Designing a minibinder against DNA recombination-mediator protein A

The target is viral DNA recombination-mediator protein A, or possibly one domain of it: MKYYTGVGSRETPEHILKFIEEVAYWLAGRGYTGRSGSAAGADTAFEQGFNHHEIVNGVSDHVSFEAYLPWKGFSDIREDSTHIVTPELPNYNEALEIASTIHPAWNRLSRGAKALHTRNVYQVLGLDLNTPSCVLFCYAQPTYNKHKELTGVKGGTNTAVQLAMKHNIPIYNFYLQEDIDKVKSMMEKYKA

The starting minibinder is: MLEELLRDPRYRRVLRIAEAYADGRSGGVTLASVYDALADAFGDSDDLMTLAEREVFRAIRRR

Computed backbone of the complex, before any changes:
Amino acid sequence: MKYYTGVGSRETPEHILKFIEEVAYWLAGRGYTGRSGSAAGADTAFEQGFNHHEIVNGVSDHVSFEAYLPWKGFSDIREDSTHIVTPELPNYNEALEIASTIHPAWNRLSRGAKALHTRNVYQVLGLDLNTPSCVLFCYAQPTYNKHKELTGVKGGTNTAVQLAMKHNIPIYNFYLQEDIDKVKSMMEKYKA
Amino acid sequence: MLEELLRDPRYRRVLRIAEAYADGRSGGVTLASVYDALADAFGDSDDLMTLAEREVFRAIRRR
Repeated sequence: MKYYTGVGSRETPEHILKFIEEVAYWLAGRGYTGRSGSAAGADTAFEQGFNHHEIVNGVSDHVSFEAYLPWKGFSDIREDSTHIVTPELPNYNEALEIASTIHPAWNRLSRGAKALHTRNVYQVLGLDLNTPSCVLFCYAQPTYNKHKELTGVKGGTNTAVQLAMKHNIPIYNFYLQEDIDKVKSMMEKYKA
Repeated sequence: MLEELLRDPRYRRVLRIAEAYADGRSGGVTLASVYDALADAFGDSDDLMTLAEREVFRAIRRR
């Protein structure tokens, strides 16, 4: 089973949202199951790309979508086969612990902020917390050290990015035109 | 940062939703509605999310 992680800012620009929908549609055709969080912006765009592929091509036995939600009732979404309420999972405390080791100021965070970051752990490691995604796509402002090396991204997406870096998962950040161009090249080379 | 938050229209909207939740007057407004509103407005900033969450619950406790 092949998985990708799709995450990003709630304020992702519309032209990037349209690109994300195209990428998610293409990934579904390539046999990838997407993982996201149903937040407004980038998350929704990844989910919509999958939904469009399913509408056009029918339900697959091999490709799905996994939306990990931070609390019951999130965005009025009902639990179903593709929408998973993470605080109800038996391994939630394990995800909490992983998030706490990654976030540099965990103890300062409110309950809601902790829940958002904890849900992001599932977006990268999957339901069992032991099946890392093959690739991560995001839209978030990158952060760099003094040597111009990537250290993470701003905002809540950073927990997912830090996990991807720790697991050597390739990251494409659509905040960077270079990463957009790389993914466009892959889509041309490997048509679904 | 607190003074700027209290003037932010996004915070004031979250506060109105939290007040509706606390008053029990709207059957469709739940604790999840309050957290959704916080995340929609401030979820991209840990600092603002944390500050707004604490302030909004402090405010509705005083009722």

All structures and binding outcomes here are computed predictions, and none has been measured.

Does Asp40→Glu/Glu53→Gln bind at least as well as the starting design, our first incumbent? No, it is predicted to fall far short. In the incumbent, Asp40 only grazes target Arg10, while Glu53 hydrogen-bonds to target Ser110 and the Gly112 backbone. The new design cannot be placed reliably on the target. Losing the charge at 53 may weaken those bonds, but the two mutations cannot be separated.

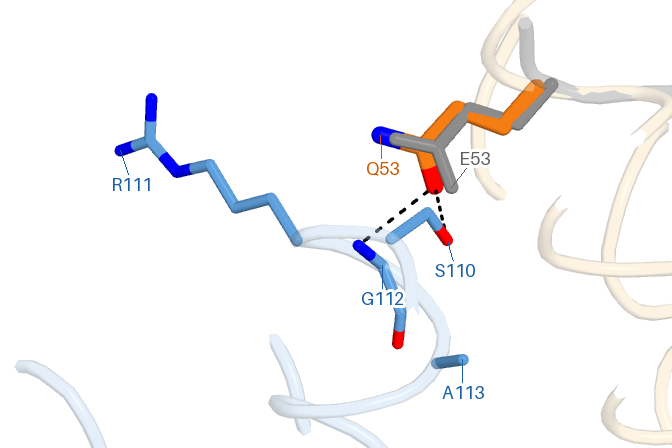
Binder Glu53→Gln beside target Ser110 and Gly112, with the old side chain gray, the new one orange and target residues blue. Each close-up shows one of several predicted models, with close polar atoms joined by dashes; a bond that most other predictions lack is treated as absent in the text.

Does Asp46→Thr/Arg54→Trp outperform the incumbent? No, it underperforms badly in the prediction, with no dependable binding position. On binder helix 4, Asp46 normally hydrogen-bonds to target His103 and His117, and Arg54 to the target's Arg108 backbone. Threonine probably cannot bridge two histidines as a carboxylate can, and tryptophan lacks arginine's flexible reach.

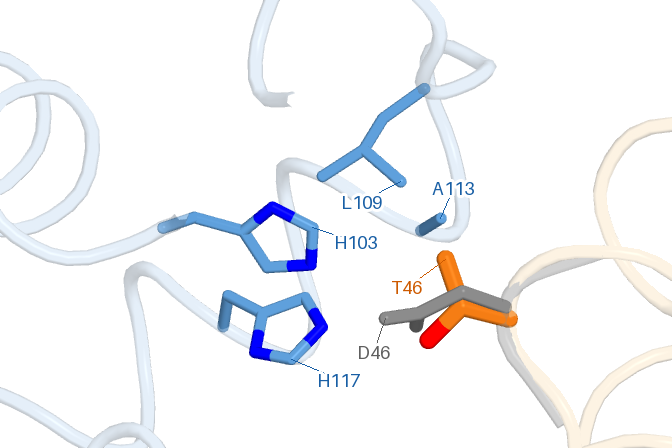
Binder Asp46→Thr, overlaid on the incumbent's pose, near target His103 and His117.

If we introduce Asp23→Ser/Asp36→Glu/Thr50→Ser, does binding go down? Yes, predicted binding drops steeply, and the pose becomes uncertain. The incumbent's Asp23 has no lasting target contact, and its Thr50 bonds to the backbone of target Ser110. Its Asp36, on helix 3, rests against target Phe74 and hydrogen-bonds to Trp71 and the Ser75 backbone, a spacing that the longer glutamate may overshoot.

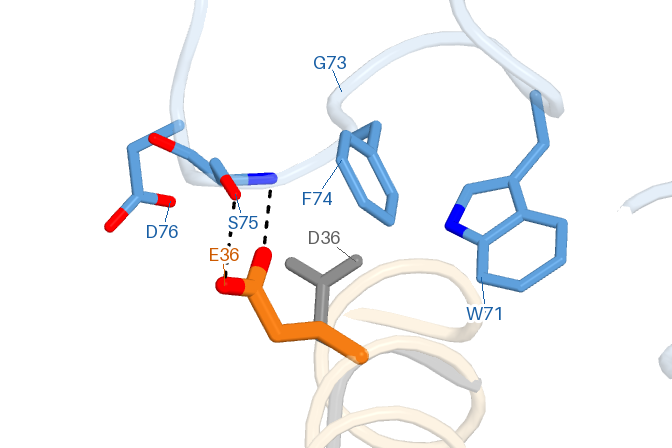
Binder Asp36→Glu with target Trp71, Phe74 and Ser75.

Is Asp44→Gln/Met49→Ile favourable or unfavourable for binding? Unfavourable, as modelled. The binder's loop residue Asp44 hydrogen-bonds to target Ser9 and the Arg10 backbone and forms a salt bridge with Arg10, whereas neutral glutamine merely leans on Ser9. Binder Met49 lies against target Gly112, Ala113 and Leu116, a surface that the shorter, branched isoleucine hardly reaches. A new salt bridge from binder Asp40 to target Arg10 apparently cannot compensate.

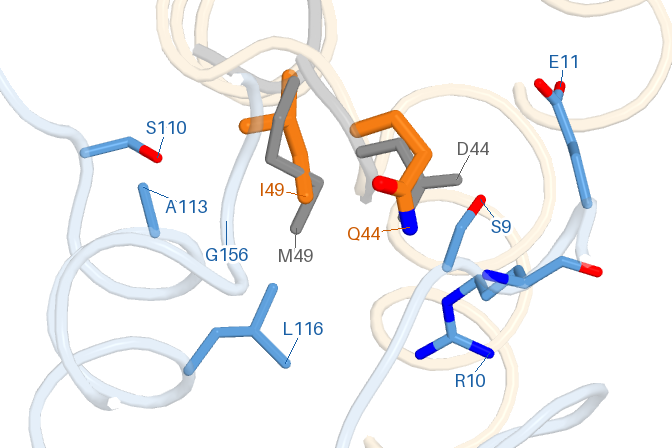
Binder Asp44→Gln/Met49→Ile with target Ser9, Arg10, Ala113 and Leu116.

True or false: Gly43→Tyr/Glu53→His/Arg54→Ala strengthens binding? False; predicted binding is much weaker, and no trustworthy complex emerges. Gly43, in the binder's loop, brushes target Arg10, Leu116 and Gly156, where a tyrosine ring may not fit. The other mutations replace side chains that hydrogen-bond to target Ser110, Gly112 and Arg108.

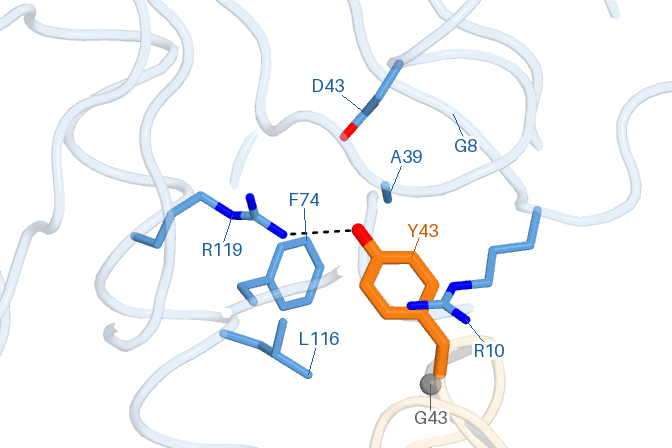
Binder Gly43→Tyr with target Arg10, Phe74 and Leu116.

What does Tyr35→Trp/Asp36→Ser/Glu53→His do to affinity? It greatly reduces predicted affinity and leaves the binder's placement unresolved. The incumbent's Tyr35 nestles against target Trp71 and Gly112, and tryptophan may be too large there. Two hydrogen-bonding carboxylates disappear as well, so the ring alone cannot be blamed.

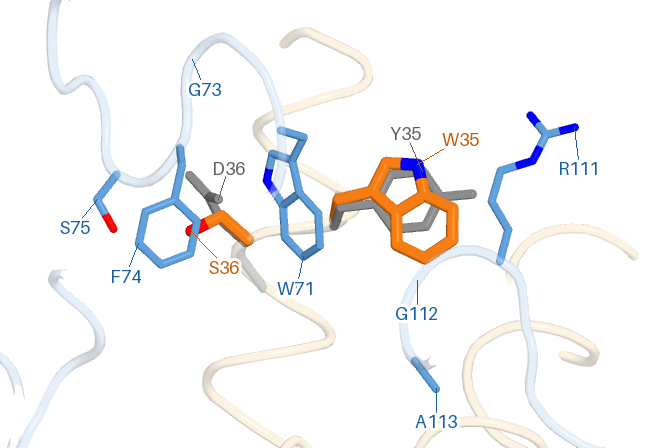
Binder Tyr35→Trp/Asp36→Ser, overlaid on the incumbent's pose, near target Trp71, Ser75 and Gly112.

Does Asp36→Asn/Ser45→Asp/Thr50→Asn at least match the incumbent? Yes, it is predicted to surpass it, and all three mutations carry forward. Binder Asn36 keeps aspartate's contacts and adds a hydrogen bond to the target's Gly73 backbone. Binder Asn50 keeps threonine's bond to the target's Ser110 backbone, adds bonds to the Ser110 side chain and Arg108 backbone, and rests on Leu109. Amides can both donate and accept hydrogen bonds, which plausibly suits exposed backbone. Binder position 45 makes no stable contact before or after, and no single mutation can claim the gain.

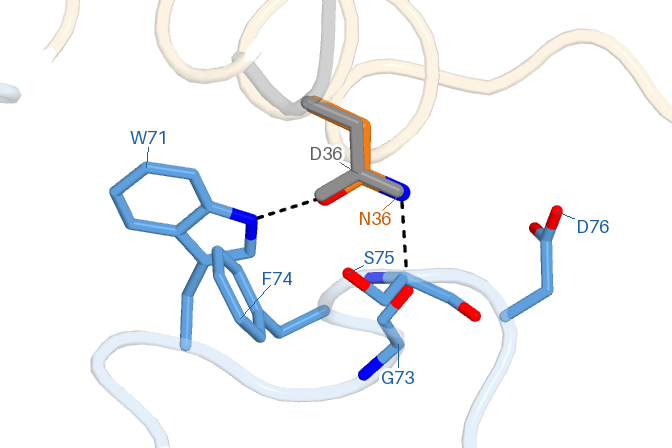
Binder Asp36→Asn with target Trp71, Gly73, Phe74 and Ser75.

Does Ala32→Ser/Asn50→Ile outperform this new incumbent? No, it is predicted to underperform. Binder position 32 skims target Trp71, Lys72 and Gly73 with either side chain. Isoleucine at 50 still meets target Leu109 but loses the hydrogen bonds to Arg108 and Ser110, which seems the likelier cause.

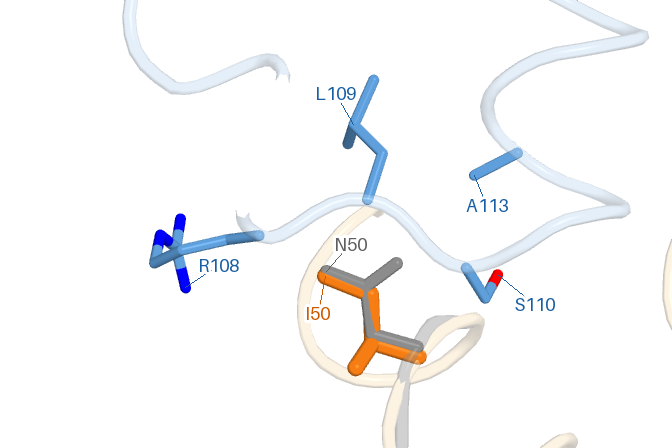
Binder Asn50→Ile with target Arg108, Leu109 and Ser110.

If we make Asp44→Leu/Asp46→Phe, does binding fall? Yes, computed binding falls sharply, with no convincing docked arrangement. Hydrophobic side chains cannot reproduce the aspartates' polar bonds to target Ser9, Arg10, His103 and His117, so the binder probably loses two anchors at once.

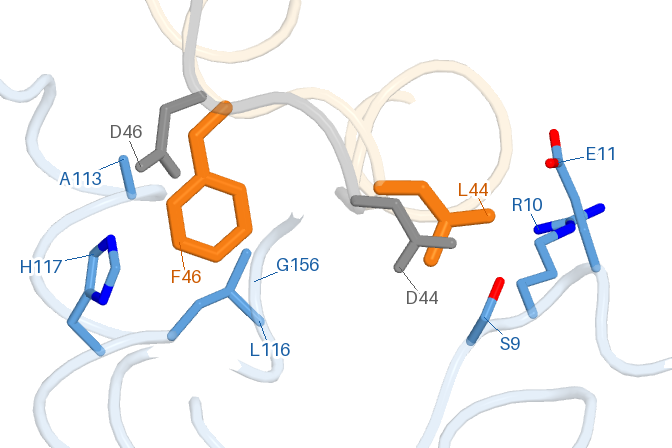
Binder Asp44→Leu/Asp46→Phe with target Ser9, Arg10 and His117.

Is Val14→Met/Asn50→Ser favourable or unfavourable? Favourable, by prediction, and this design becomes the incumbent. Binder Ser50 gives up the bond to target Arg108 but fits against Leu109 and Ser110, still bonding to the latter's backbone and side chain. Binder Met49 also regains its packing against target Leu116. Position 14, on binder helix 2, has no persistent target contact either way. A smaller residue at 50 may let helix 4 settle better, although a contribution from Met14 cannot be excluded.

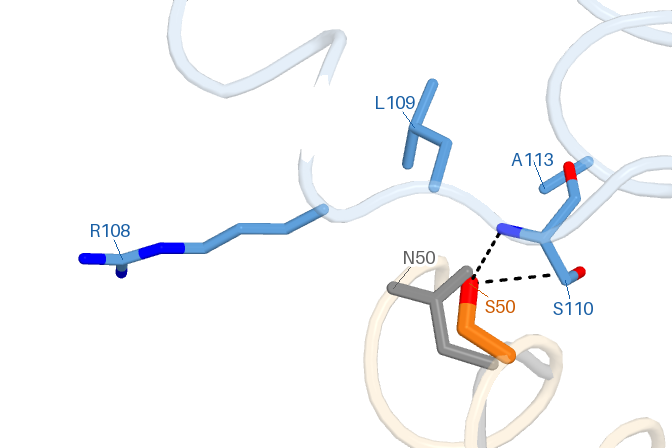
Binder Asn50→Ser with target Arg108, Leu109 and Ser110.

True or false: Val29→Ala/Ala32→Ser/Ser50→Thr improves binding? False; modelled binding gets far weaker. Binder position 29 still has no regular partner on the target, and Ser32 only brushes target Gly73, against which alanine sits snugly. Binder Thr50 keeps the bond to target Ser110's backbone but loses the one to its side chain. These modest changes do not fully explain so large a drop.

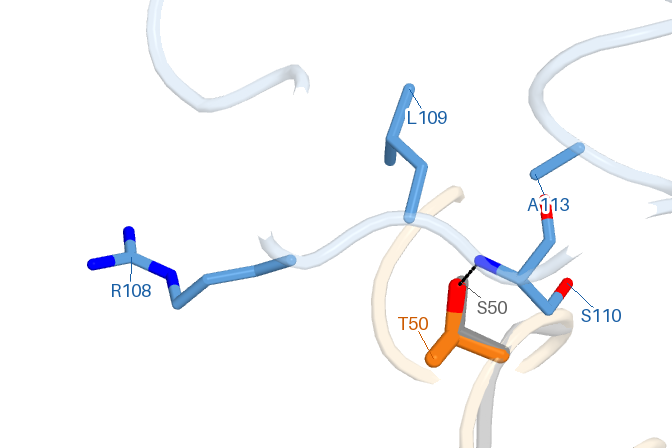
Binder Ser50→Thr with target Leu109 and Ser110.

What happens to affinity with Tyr35→Phe/Asp40→Ser/Met49→Tyr? It is expected to fall a long way, and the binding geometry is unclear. Binder position 35 loses only a hydroxyl, and Asp40 has just a glancing contact with target Arg10. The main suspect is a rigid ring replacing flexible Met49 against target Gly112, Ala113 and Leu116, though this design does not isolate it.

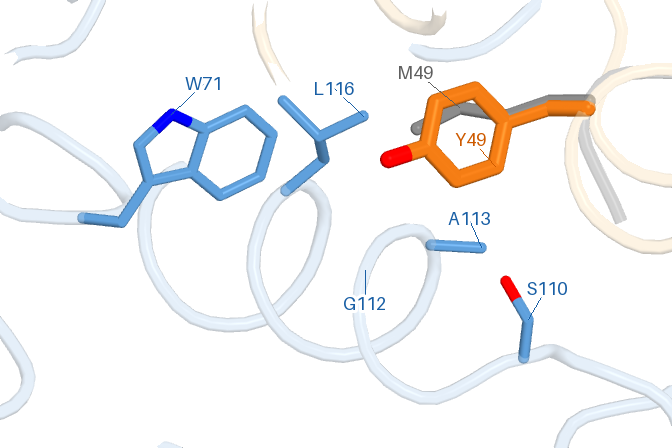
Binder Met49→Tyr with target Gly112, Ala113 and Leu116.

Does Ala39→Met/Asp44→Leu/Arg54→Asn clear the bar set by the incumbent? No, it is predicted to miss widely, without a settled pose. The incumbent's Ala39 tucks against target Trp71 while its backbone hydrogen-bonds to target Arg10, a close approach that methionine could obstruct. Leucine cannot form the salt bridge to Arg10, and asparagine may be too short to reach target Arg108.

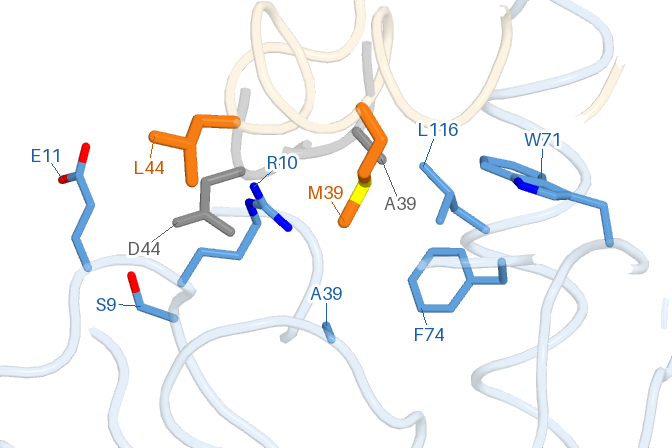
Binder Ala39→Met/Asp44→Leu with target Ser9, Arg10 and Trp71.

Does Ala32→Ile/Asp46→Ala/Glu53→Ile beat the incumbent? No, its computed binding is far poorer, and its position on the target is doubtful. Isoleucine may crowd target Gly73, where the binder's small Ala32 fits. The other mutations remove the carboxylates that engage target His103, His117, Ser110 and Gly112.

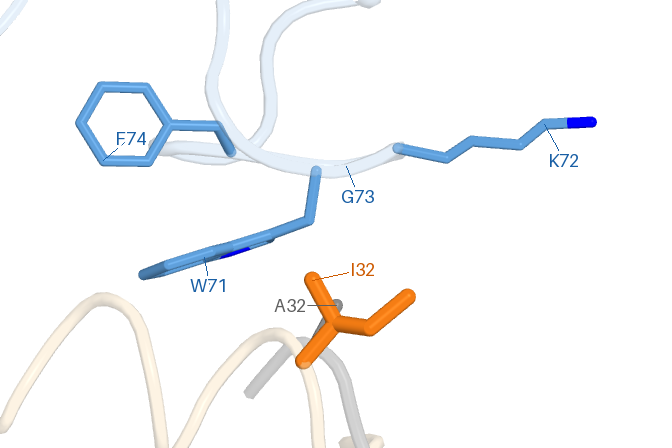
Binder Ala32→Ile, overlaid on the incumbent's pose, near target Trp71 and Gly73.

If we introduce Glu53→Ile/Arg54→Lys, does binding go down? Yes, predicted binding drops heavily, and no reliable complex forms. Isoleucine cannot make glutamate's hydrogen bonds to target Ser110 and Gly112. Lysine keeps the positive charge but may not reproduce arginine's bond to the target's Arg108 backbone.

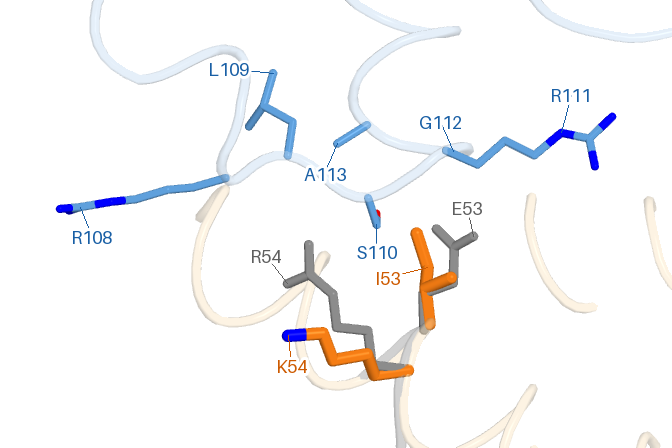
Binder Glu53→Ile/Arg54→Lys, overlaid on the incumbent's pose, near target Arg108, Ser110 and Gly112.

The best design overall carries Val14→Met/Asp36→Asn/Ser45→Asp/Thr50→Ser. It is predicted to bind far better than the start, through a confidently modelled interface, and its sequence is: MLEELLRDPRYRRMLRIAEAYADGRSGGVTLASVYNALADAFGDDDDLMSLAEREVFRAIRRR

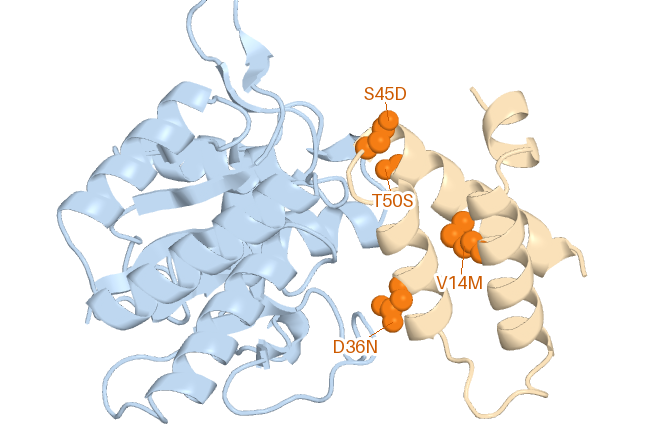
The final complex, with the target pale blue, the binder pale orange and the side chains that differ from the start as orange spheres.

The predictions favour a binder that meets this target through helices 3 and 4 and the loop between them. They favour carboxylates at binder position 44 for target Ser9 and Arg10, at 46 for His103 and His117, and at 53 for Ser110 and Gly112, with arginine at 54 reaching the Arg108 backbone. Asparagine at 36 suits the target loop from Trp71 to Ser75, and serine or asparagine at 50 suits target Ser110. Binder Ala32, Tyr35, Ala39 and Met49 supply the close packing.

Designs fare worse in the predictions when they replace those carboxylates or Arg54, put a hydrophobic residue at 50, enlarge 32, 39 or 43, or reshape 35 or 49. Because every design combines mutations, each of these preferences remains an inference.